Designing a minibinder against a bacterial thioredoxin-like protein

An isoleucine on one of the target's helices lies at the heart of this binding site, with a methionine one turn away and acidic side chains nearby. The target is a bacterial thioredoxin-like fold domain-containing protein, possibly a single domain of it, and the binder is a helical chain of 70 residues.

Target sequence: MSHSHPPEVLFLLATGCHHCPMVLESLTQQLKQGDIARLDAINIVNSPEVAQQLGVRSVPWTRIGRFELDGVLSPKEVAQWVERAGLETGVADYFSESLAAQRSDKVIRWLEDSPEDLQALLVLQQNDATPMAARIGIGVVMEQLEGDPRLSHALPTLITLSRSKQANIRADVAHYLGLTHHPDARPVLLQMANDSHPDVREIAEESLVLLNNASG

Starting binder: MEELIEEIEELIKELKEFIIKNGLIQHLSPIRQLIRFLRMAKTEEELEKLKKELREYLEQFKKNYEERKR

A model of the two together, with the target as the first chain:
């Protein structure tokens, strides 16, 4: 299905890059079909400052909309990411795949500009298809952002997830609430200190101590 | 089940030792999470899945570390 606002694409390649021609051909087909609005293809041998400024360490490298994709993409993967760029749920796919590759840096950079997307990050825990690496990655992101005022965007989602039927999600939420350093986390943690699961109770108590120390 | 738990504990220990040995202390969050996942697992099926995913995680972690060094 075509987008109402097709994404713009930046593609970085280098002379002699074995895998770059296939990705470029795939992106060109998306452009011809009207599924992307613009394709900028830059040879980094001639423009090394572009790779340096973006922190790009290898080619091929593709940015579709805001999605930064490292490495070789099959034609099917190119089409998939173009489609995701037009979907409200595409952010969750980007977060899940980035975290599964242990690239929490991509998620943190995204959240620096769009902290409202913390909701998309945190609800990944409810999806049975979310791999373990991505579940761990959520914790890595939240710990990296500890005390950041922008974590207030996470509170409504954390409050909802604190009532999850899955004890492992409630345990994660109890930890994350403490990391917010936000006073609105306290009443939720006080209730979770009475949770039916002993691990959830223990973590909630630890997080209450963390909130007390952070208020100092 | 106890054999699976011991195998998983050894994998967690391997990851922790790799992190400490290479000065990656900011990456210790996964260790606490993995210990909790192991504690909360109830069935042999859950433990087998955890073991498989932890092996994959450890392999990818080491690979990413080597690539970042270049």
């Amino acid at each position: 299905m075509s987008h109402s606002h097709p994404p713009e694409v930046l593609f970085l390649l280098a002379t002699g890059c074995h895998h770059c021609p296939m990705v470029l051909e795939s992106l060109t087909q998306q452009l011809k079909q009207g599924d992307i609005a613009r394709l900028d293809a830059i040879n980094i041998v001639n423009s090394p400052e572009v790779a340096q400024q973006l922190g790009v360490r290898s080619v091929p490298w593709t940015r579709i909309g805001r999605f930064e994709l490292d490495g070789v993409l099959s034609p099917k993967e190119v089409a998939q990411w173009v489609e995701r760029a037009g979907l409200e749920t595409g952010v969750a796919d980007y977060f899940s795949e980035s975290l599964a590759a242990q690239r929490s840096d991509k998620v943190i950079r995204w959240l620096e500009d769009s902290p409202e997307d913390l909701q998309a990050l945190l609800v990944l825990q409810q999806n049975d298809a979310t791999p373990m690496a991505a579940r761990i990655g959520i914790g890595v992101v939240m710990e990296q952002l500890e005390g950041d005022p922008r974590l207030s965007h996470a509170l409504p989602t954390l409050i909802t997830l604190s009532r999850s039927k899955q004890a492992n999600i409630r345990a994660d939420v109890a930890h994350y609430l403490g990391l917010t350093h936000h006073p609105d986390a306290r009443p939720v943690l006080l209730q979770m200190a009475n949770d039916s699961h002993p691990d959830v109770r223990e973590i909630a108590e630890e997080s209450l101590v963390l909130l007390n120390n952070a208020s100092g | 089940m106890e054999e699976l738990i011991e195998e998983i504990e050894e994998l967690i220990k391997e990851l922790k030792e790799f992190i400490i040995k290479n000065g990656l202390i900011q990456h210790l969050s996964p260790i606490r999470q993995l210990i909790r996942f192991l504690r909360m697992a109830k069935t042999e099926e859950e433990l087998e899945k955890l073991k498989k995913e932890l092996r994959e995680y450890l392999e990818q972690f080491k690979k990413n570390y080597e690539e970042r060094k270049r």

The binder's second helix crosses target Ile136 and Met132 and reaches Glu143, Asp172 and Asp199. Its third helix runs past target Met132 and Gln102. Each round makes replacements in the incumbent, the best design so far, and compares the variant with it. All structures and changes in binding are computed predictions, unconfirmed by measurement.

Round 1. E53Y+R70E: predicted to be a much worse binder. In the incumbent, binder Glu53 rests against target Met132 and hydrogen-bonds to its backbone, while the terminal Arg70 only grazes target Arg57. The variant has no reliable placement on the target. A bulky tyrosine may be unable to reproduce the glutamate's bond, although the charge reversal at the terminus could also contribute.

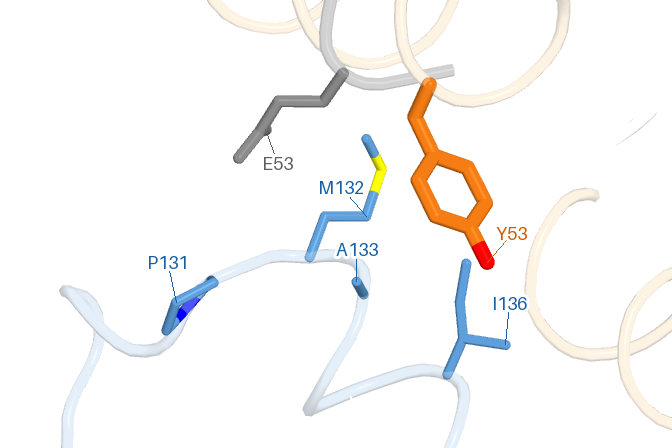
E53Y beside target Pro131, Met132, Ala133 and Ile136, with the old side chain gray, the new one orange and target residues blue. Dashes in these pictures mark polar contacts in a single prediction; the text counts only contacts that most of the models share.

Round 2. Predicted engagement of the target by the L34N+R36P variant wanes sharply. Binder Leu34 normally covers target Met132 and Ile136, and Arg36 touches target Ala171 and forms a salt bridge with Asp172. No convincing bound arrangement emerges. Either replacement could be responsible: asparagine puts a polar group against hydrophobic residues, and proline removes the charge and tends to break helices.

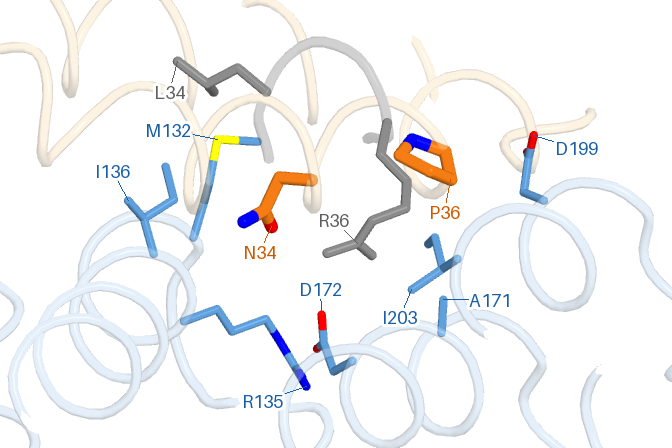
L34N+R36P near target Met132, Ile136, Ala171 and Asp172.

Round 3. After E53I+Y57F, the binder is expected to bind far more loosely. Binder Tyr57 lies against target Gln102, Met132, Ala133 and Ile136, and its backbone hydrogen-bonds to Gln102. Phenylalanine keeps the ring but lacks the hydroxyl, and isoleucine cannot make the side-chain bond of Glu53. Removing both polar groups may be the trouble, but the variant's position is too uncertain to show this.

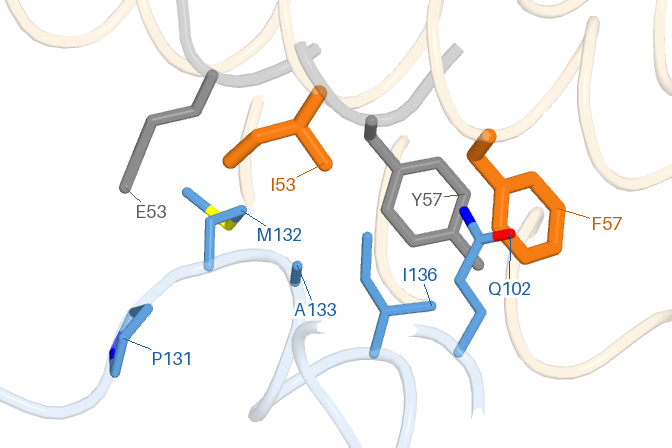
E53I+Y57F near target Gln102, Met132, Ala133 and Ile136.

Round 4. M40G+L54M: a worse binder, as modelled. Binder Met40 occupies a patch formed by target Ala167, Asn168, His197 and Asp199, and glycine makes no lasting contact there. Position 54 only brushes target Met132 as either leucine or methionine, while binder Gln60 picks up target Ala101. The vacated patch is the most plausible cause, perhaps compounded by glycine's poor helix propensity.

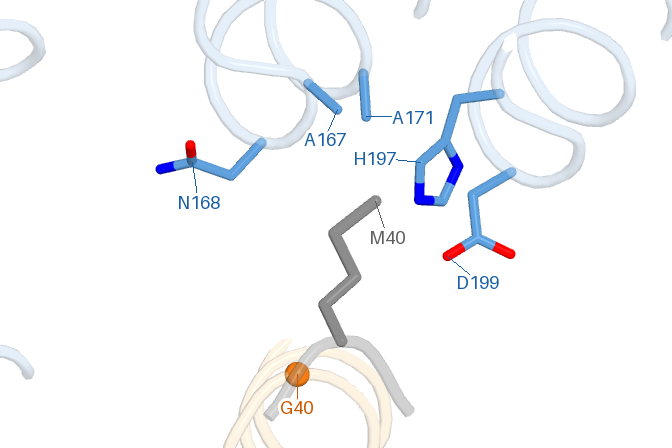
M40G at target Ala167, Asn168, Ala171, His197 and Asp199.

Round 5. Engagement by the S29R+E67Y variant is predicted to persist about unchanged. Binder Ser29 hydrogen-bonds to target Glu143, and arginine substitutes a salt bridge with the same partner. Tyr67 just reaches target Arg57 and Ser58, where Glu67 had no steady contact. Elsewhere, binder Gln33 and Arg36 gain hydrogen bonds and Leu54 meets target Met132, but Phe37 loses target Ile136. These changes may cancel, and the incumbent stays.

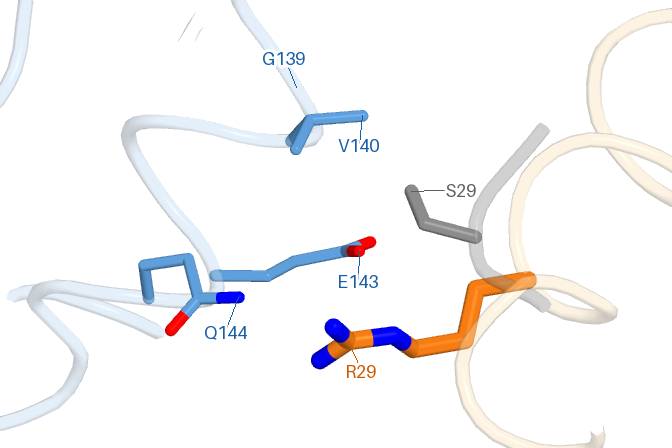
S29R beside target Gly139, Val140, Glu143 and Gln144.

Round 6. After Q33I+M40F, the binder is predicted to bind tighter. Binder Gln33 touched target Ile136 and hydrogen-bonded to its backbone; isoleucine gives up that bond and sits against Ile136 and Gly139. Phe40 keeps the partners of Met40 and adds target Ala171, which binder Arg36 leaves as it settles against Asp172. Binder Ser29 also gains target Val140, though Arg68 now lies near the like-charged target Arg103. Better hydrophobic packing is a reasonable explanation, but neither replacement can be credited alone. Both are carried forward in the new incumbent.

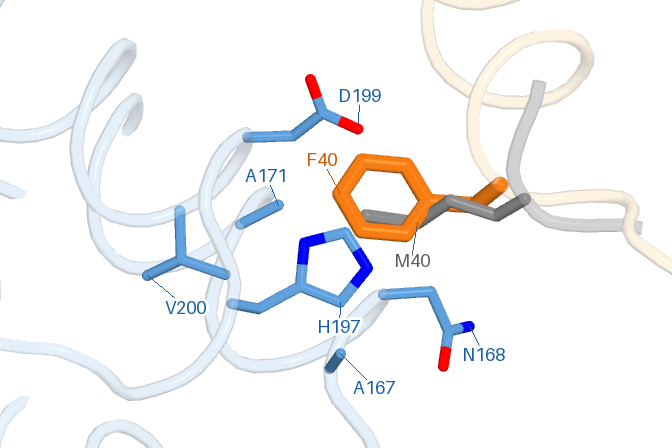
M40F among target Ala167, Asn168, Ala171, His197, Asp199 and Val200.

Round 7. S29K+F37W: computed to be a much worse binder. Binder Lys29 touches target Glu143, without the serine's hydrogen bond or its Val140 contact. Trp37 meets target Met132, Arg135 and Ile136, just as Phe37 does. However, binder Pro30 and Ile33 come away from Ile136, and Arg32 loses a salt bridge to target Glu143. The larger ring may lever the helix outward, though the lysine could share the blame.

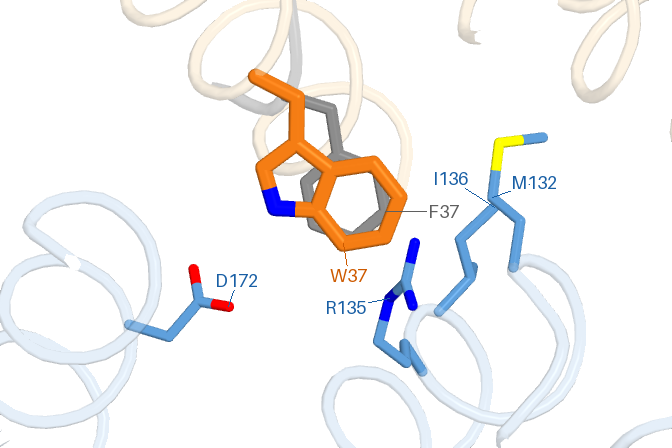
F37W against target Met132, Arg135, Ile136 and Asp172.

Round 8. Modelled engagement by the E44K+R68S variant holds roughly steady. Binder position 44 has no persistent target contact with either charge. Serine at 68 removes the positive charge near target Arg103 and only skims target Arg57. That ought to ease repulsion, yet the pair brings no clear benefit, and neither replacement is kept.

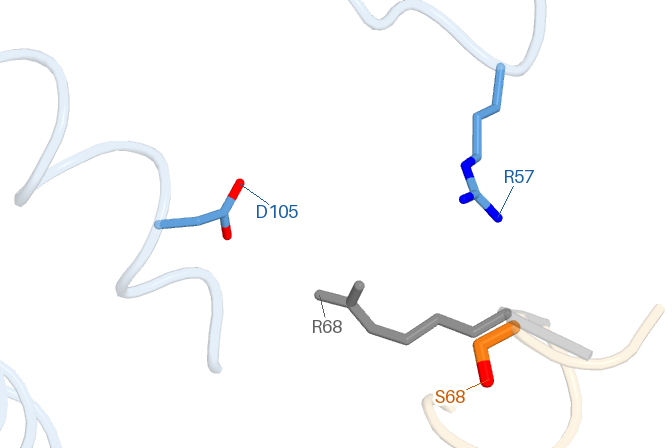
R68S near target Arg57 and Asp105.

Round 9. After E53H+Y57F, the binder is predicted to bind more loosely. Binder His53 touches target Met132, as Glu53 does in this incumbent, where its hydrogen bond is absent. Phe57 retains the backbone bond to target Gln102 and most of the tyrosine's packing, but loses Met132. Binder Arg36 gains a hydrogen bond to target His175, evidently without compensating. Y57F has now appeared in two weaker predictions, each time with Glu53 replaced, so the hydroxyl's role remains unresolved.

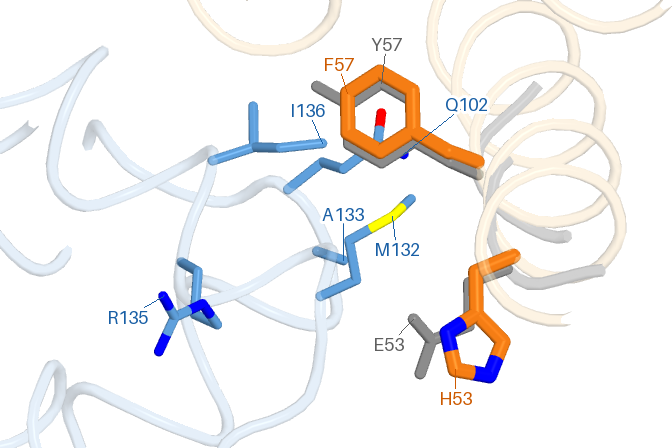
E53H+Y57F beside target Gln102, Met132, Ala133, Arg135 and Ile136.

Round 10. R36H+Y57E: predicted to be a much worse binder. In the incumbent, binder Arg36 lies on target Asp172 and Ile203 and pairs its charge with Asp172. Histidine is shorter and mostly neutral, so it is a poor substitute. Glutamate at binder position 57 puts a charge where a ring covered target Ala133 and Ile136. The variant finds no dependable binding position, and either replacement might explain that.

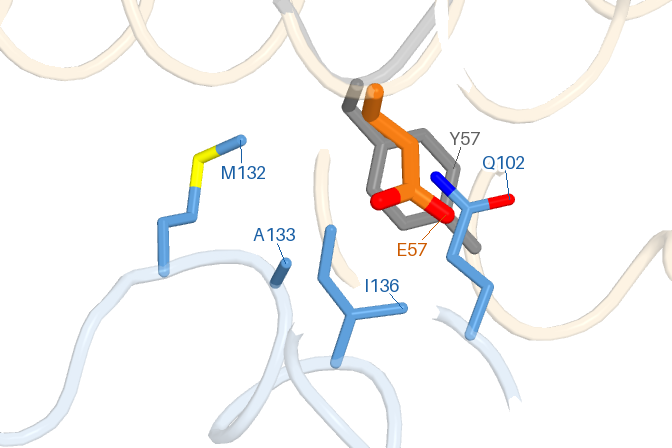
Y57E, with the variant laid onto the earlier design's pose, near target Gln102, Met132, Ala133 and Ile136.

Round 11. Predicted engagement by the P30L+L34V variant falls steeply. Binder Pro30 spans target Ile136 and Val140, whereas leucine keeps only Val140. The shorter Val34 holds target Ile136 but no longer reaches Met132. Binder Ser29 also loses target Val140 and its bond to Glu143, although Arg36 gains target His175. Both replacements are hydrophobic, which suggests that shape matters here as well as polarity.

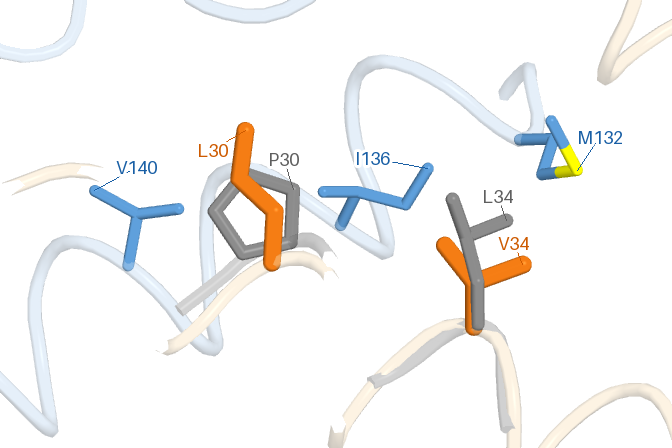
P30L+L34V against target Met132, Ile136 and Val140.

Round 12. After L50M+R68S, the binder is expected to bind tighter. Binder Met50, like the leucine before it, only grazes target Met132, but nearby Glu53 regains its hydrogen bond to the Met132 backbone. Ser68 again removes the charge near target Arg103. Since R68S brought no gain alongside E44K, Met50 may be helping indirectly, but it is never tried alone and the contacts explain little. This variant becomes the incumbent, with both replacements.

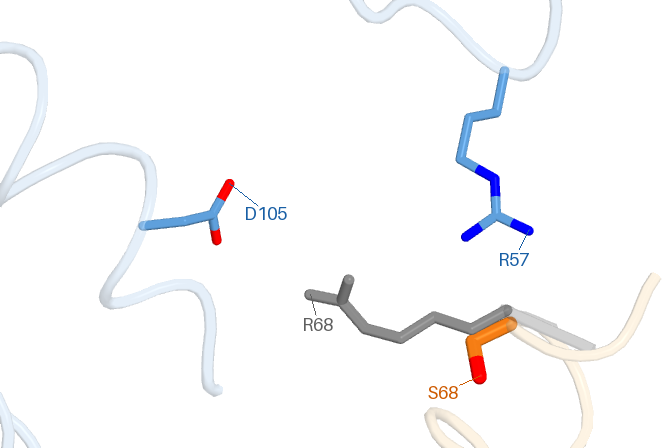
R68S in the vicinity of target Arg57 and Asp105.

Round 13. S29H+F37D: a much worse binder, as modelled. Binder His29 touches target Glu143 but loses the serine's hydrogen bond and Val140 contact. Asp37 forms a salt bridge with target Arg135 and gives up the ring's packing on Met132 and Ile136. Binder Arg32 switches from target Glu143 to Glu206, Ile33 leaves Gly139, and Arg39 loses Glu202, while Met50 closes on Met132. The new ion pair seemingly cannot repay the lost hydrophobic cover, though His29 may also cost something.

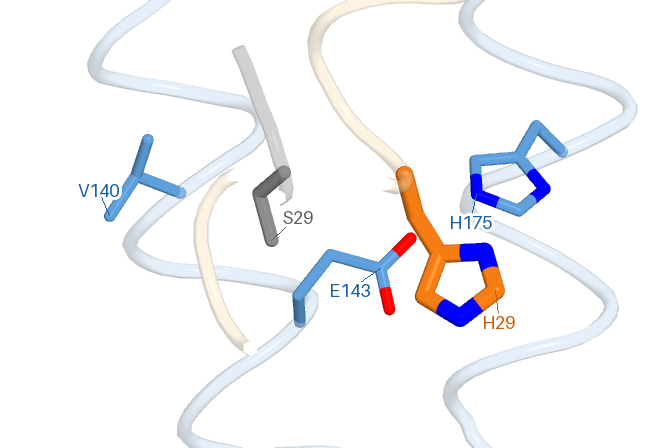
S29H near target Val140, Glu143 and His175.

Round 14. Engagement by the F37Y+Y57N variant is expected to weaken greatly. Tyrosine adds a hydroxyl to the binder ring that lies on target Met132, Arg135 and Ile136. Asparagine removes the ring resting on target Gln102, Ala133 and Ile136. The complex cannot be modelled with confidence. Both changes bring polar groups toward the same hydrophobic surface, which may explain the result.

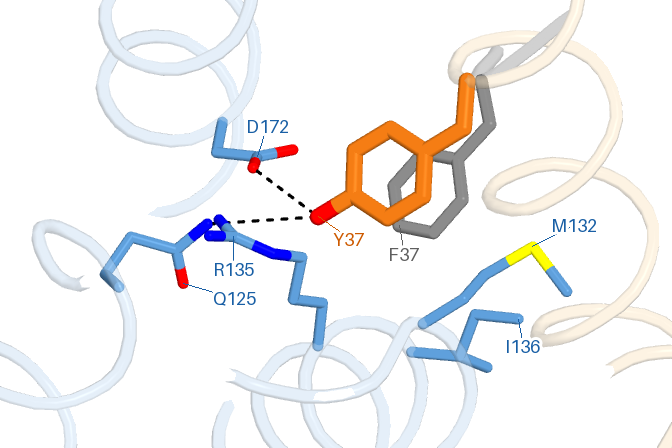
F37Y near target Gln125, Met132, Arg135, Ile136 and Asp172.

Round 15. After F37I+Q60T, the binder is predicted to bind much as before. Binder Ile37 keeps target Met132 but loses Arg135 and Ile136, and Thr60 touches target Gln102 as the glutamine did. Binder Arg36 trades target Ile203 for packing and a hydrogen bond with His175, while Arg39 loses its bridge to target Glu202. Position 37 thus seems to tolerate a smaller side chain that stays nonpolar. The incumbent is retained.

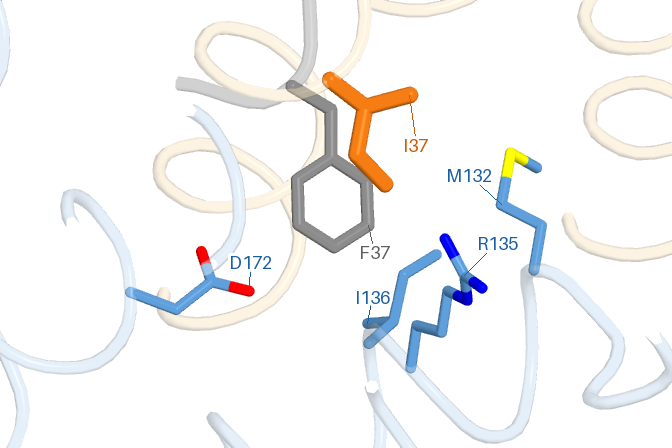
F37I beside target Met132, Arg135, Ile136 and Asp172.

The best design overall comes from round 12 and carries Q33I+M40F+L50M+R68S. It is predicted to bind better than the starting design, with a confidently modelled interface.

Final binder: MEELIEEIEELIKELKEFIIKNGLIQHLSPIRILIRFLRFAKTEEELEKMKKELREYLEQFKKNYEESKR

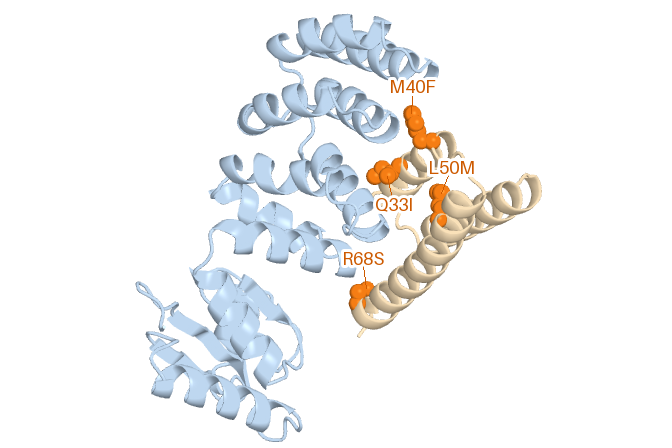
The final complex, with the target pale blue, the binder pale orange and the side chains that differ from the start as orange spheres.

The predictions favor close-fitting nonpolar side chains over target Met132, Ile136 and Val140: Pro30, Ile33, Leu34 and Phe37 on the binder, with isoleucine tolerated at 37. They also favor a large hydrophobic residue at binder position 40, here phenylalanine, for the patch around target Ala167, Ala171 and His197.

Around this core, the preferred design sets binder Arg32, Arg36 and Arg39 against target Glu143, Asp172 and Asp199 with Glu202, respectively. Binder Ser29 hydrogen-bonds to target Glu143, and arginine there appeared acceptable in the starting design. On the third helix, the predictions favor keeping Glu53 at the backbone of target Met132 and Tyr57 between target Gln102 and Ile136. Met50 and Ser68 are favored together, for uncertain reasons.

The predictions argue against polar or oversized residues at binder position 37, polar or shorter ones at 34, glycine at 40, and loss of Arg36 or the ring at 57. Because every replacement came with a partner, these position-by-position preferences remain inferences.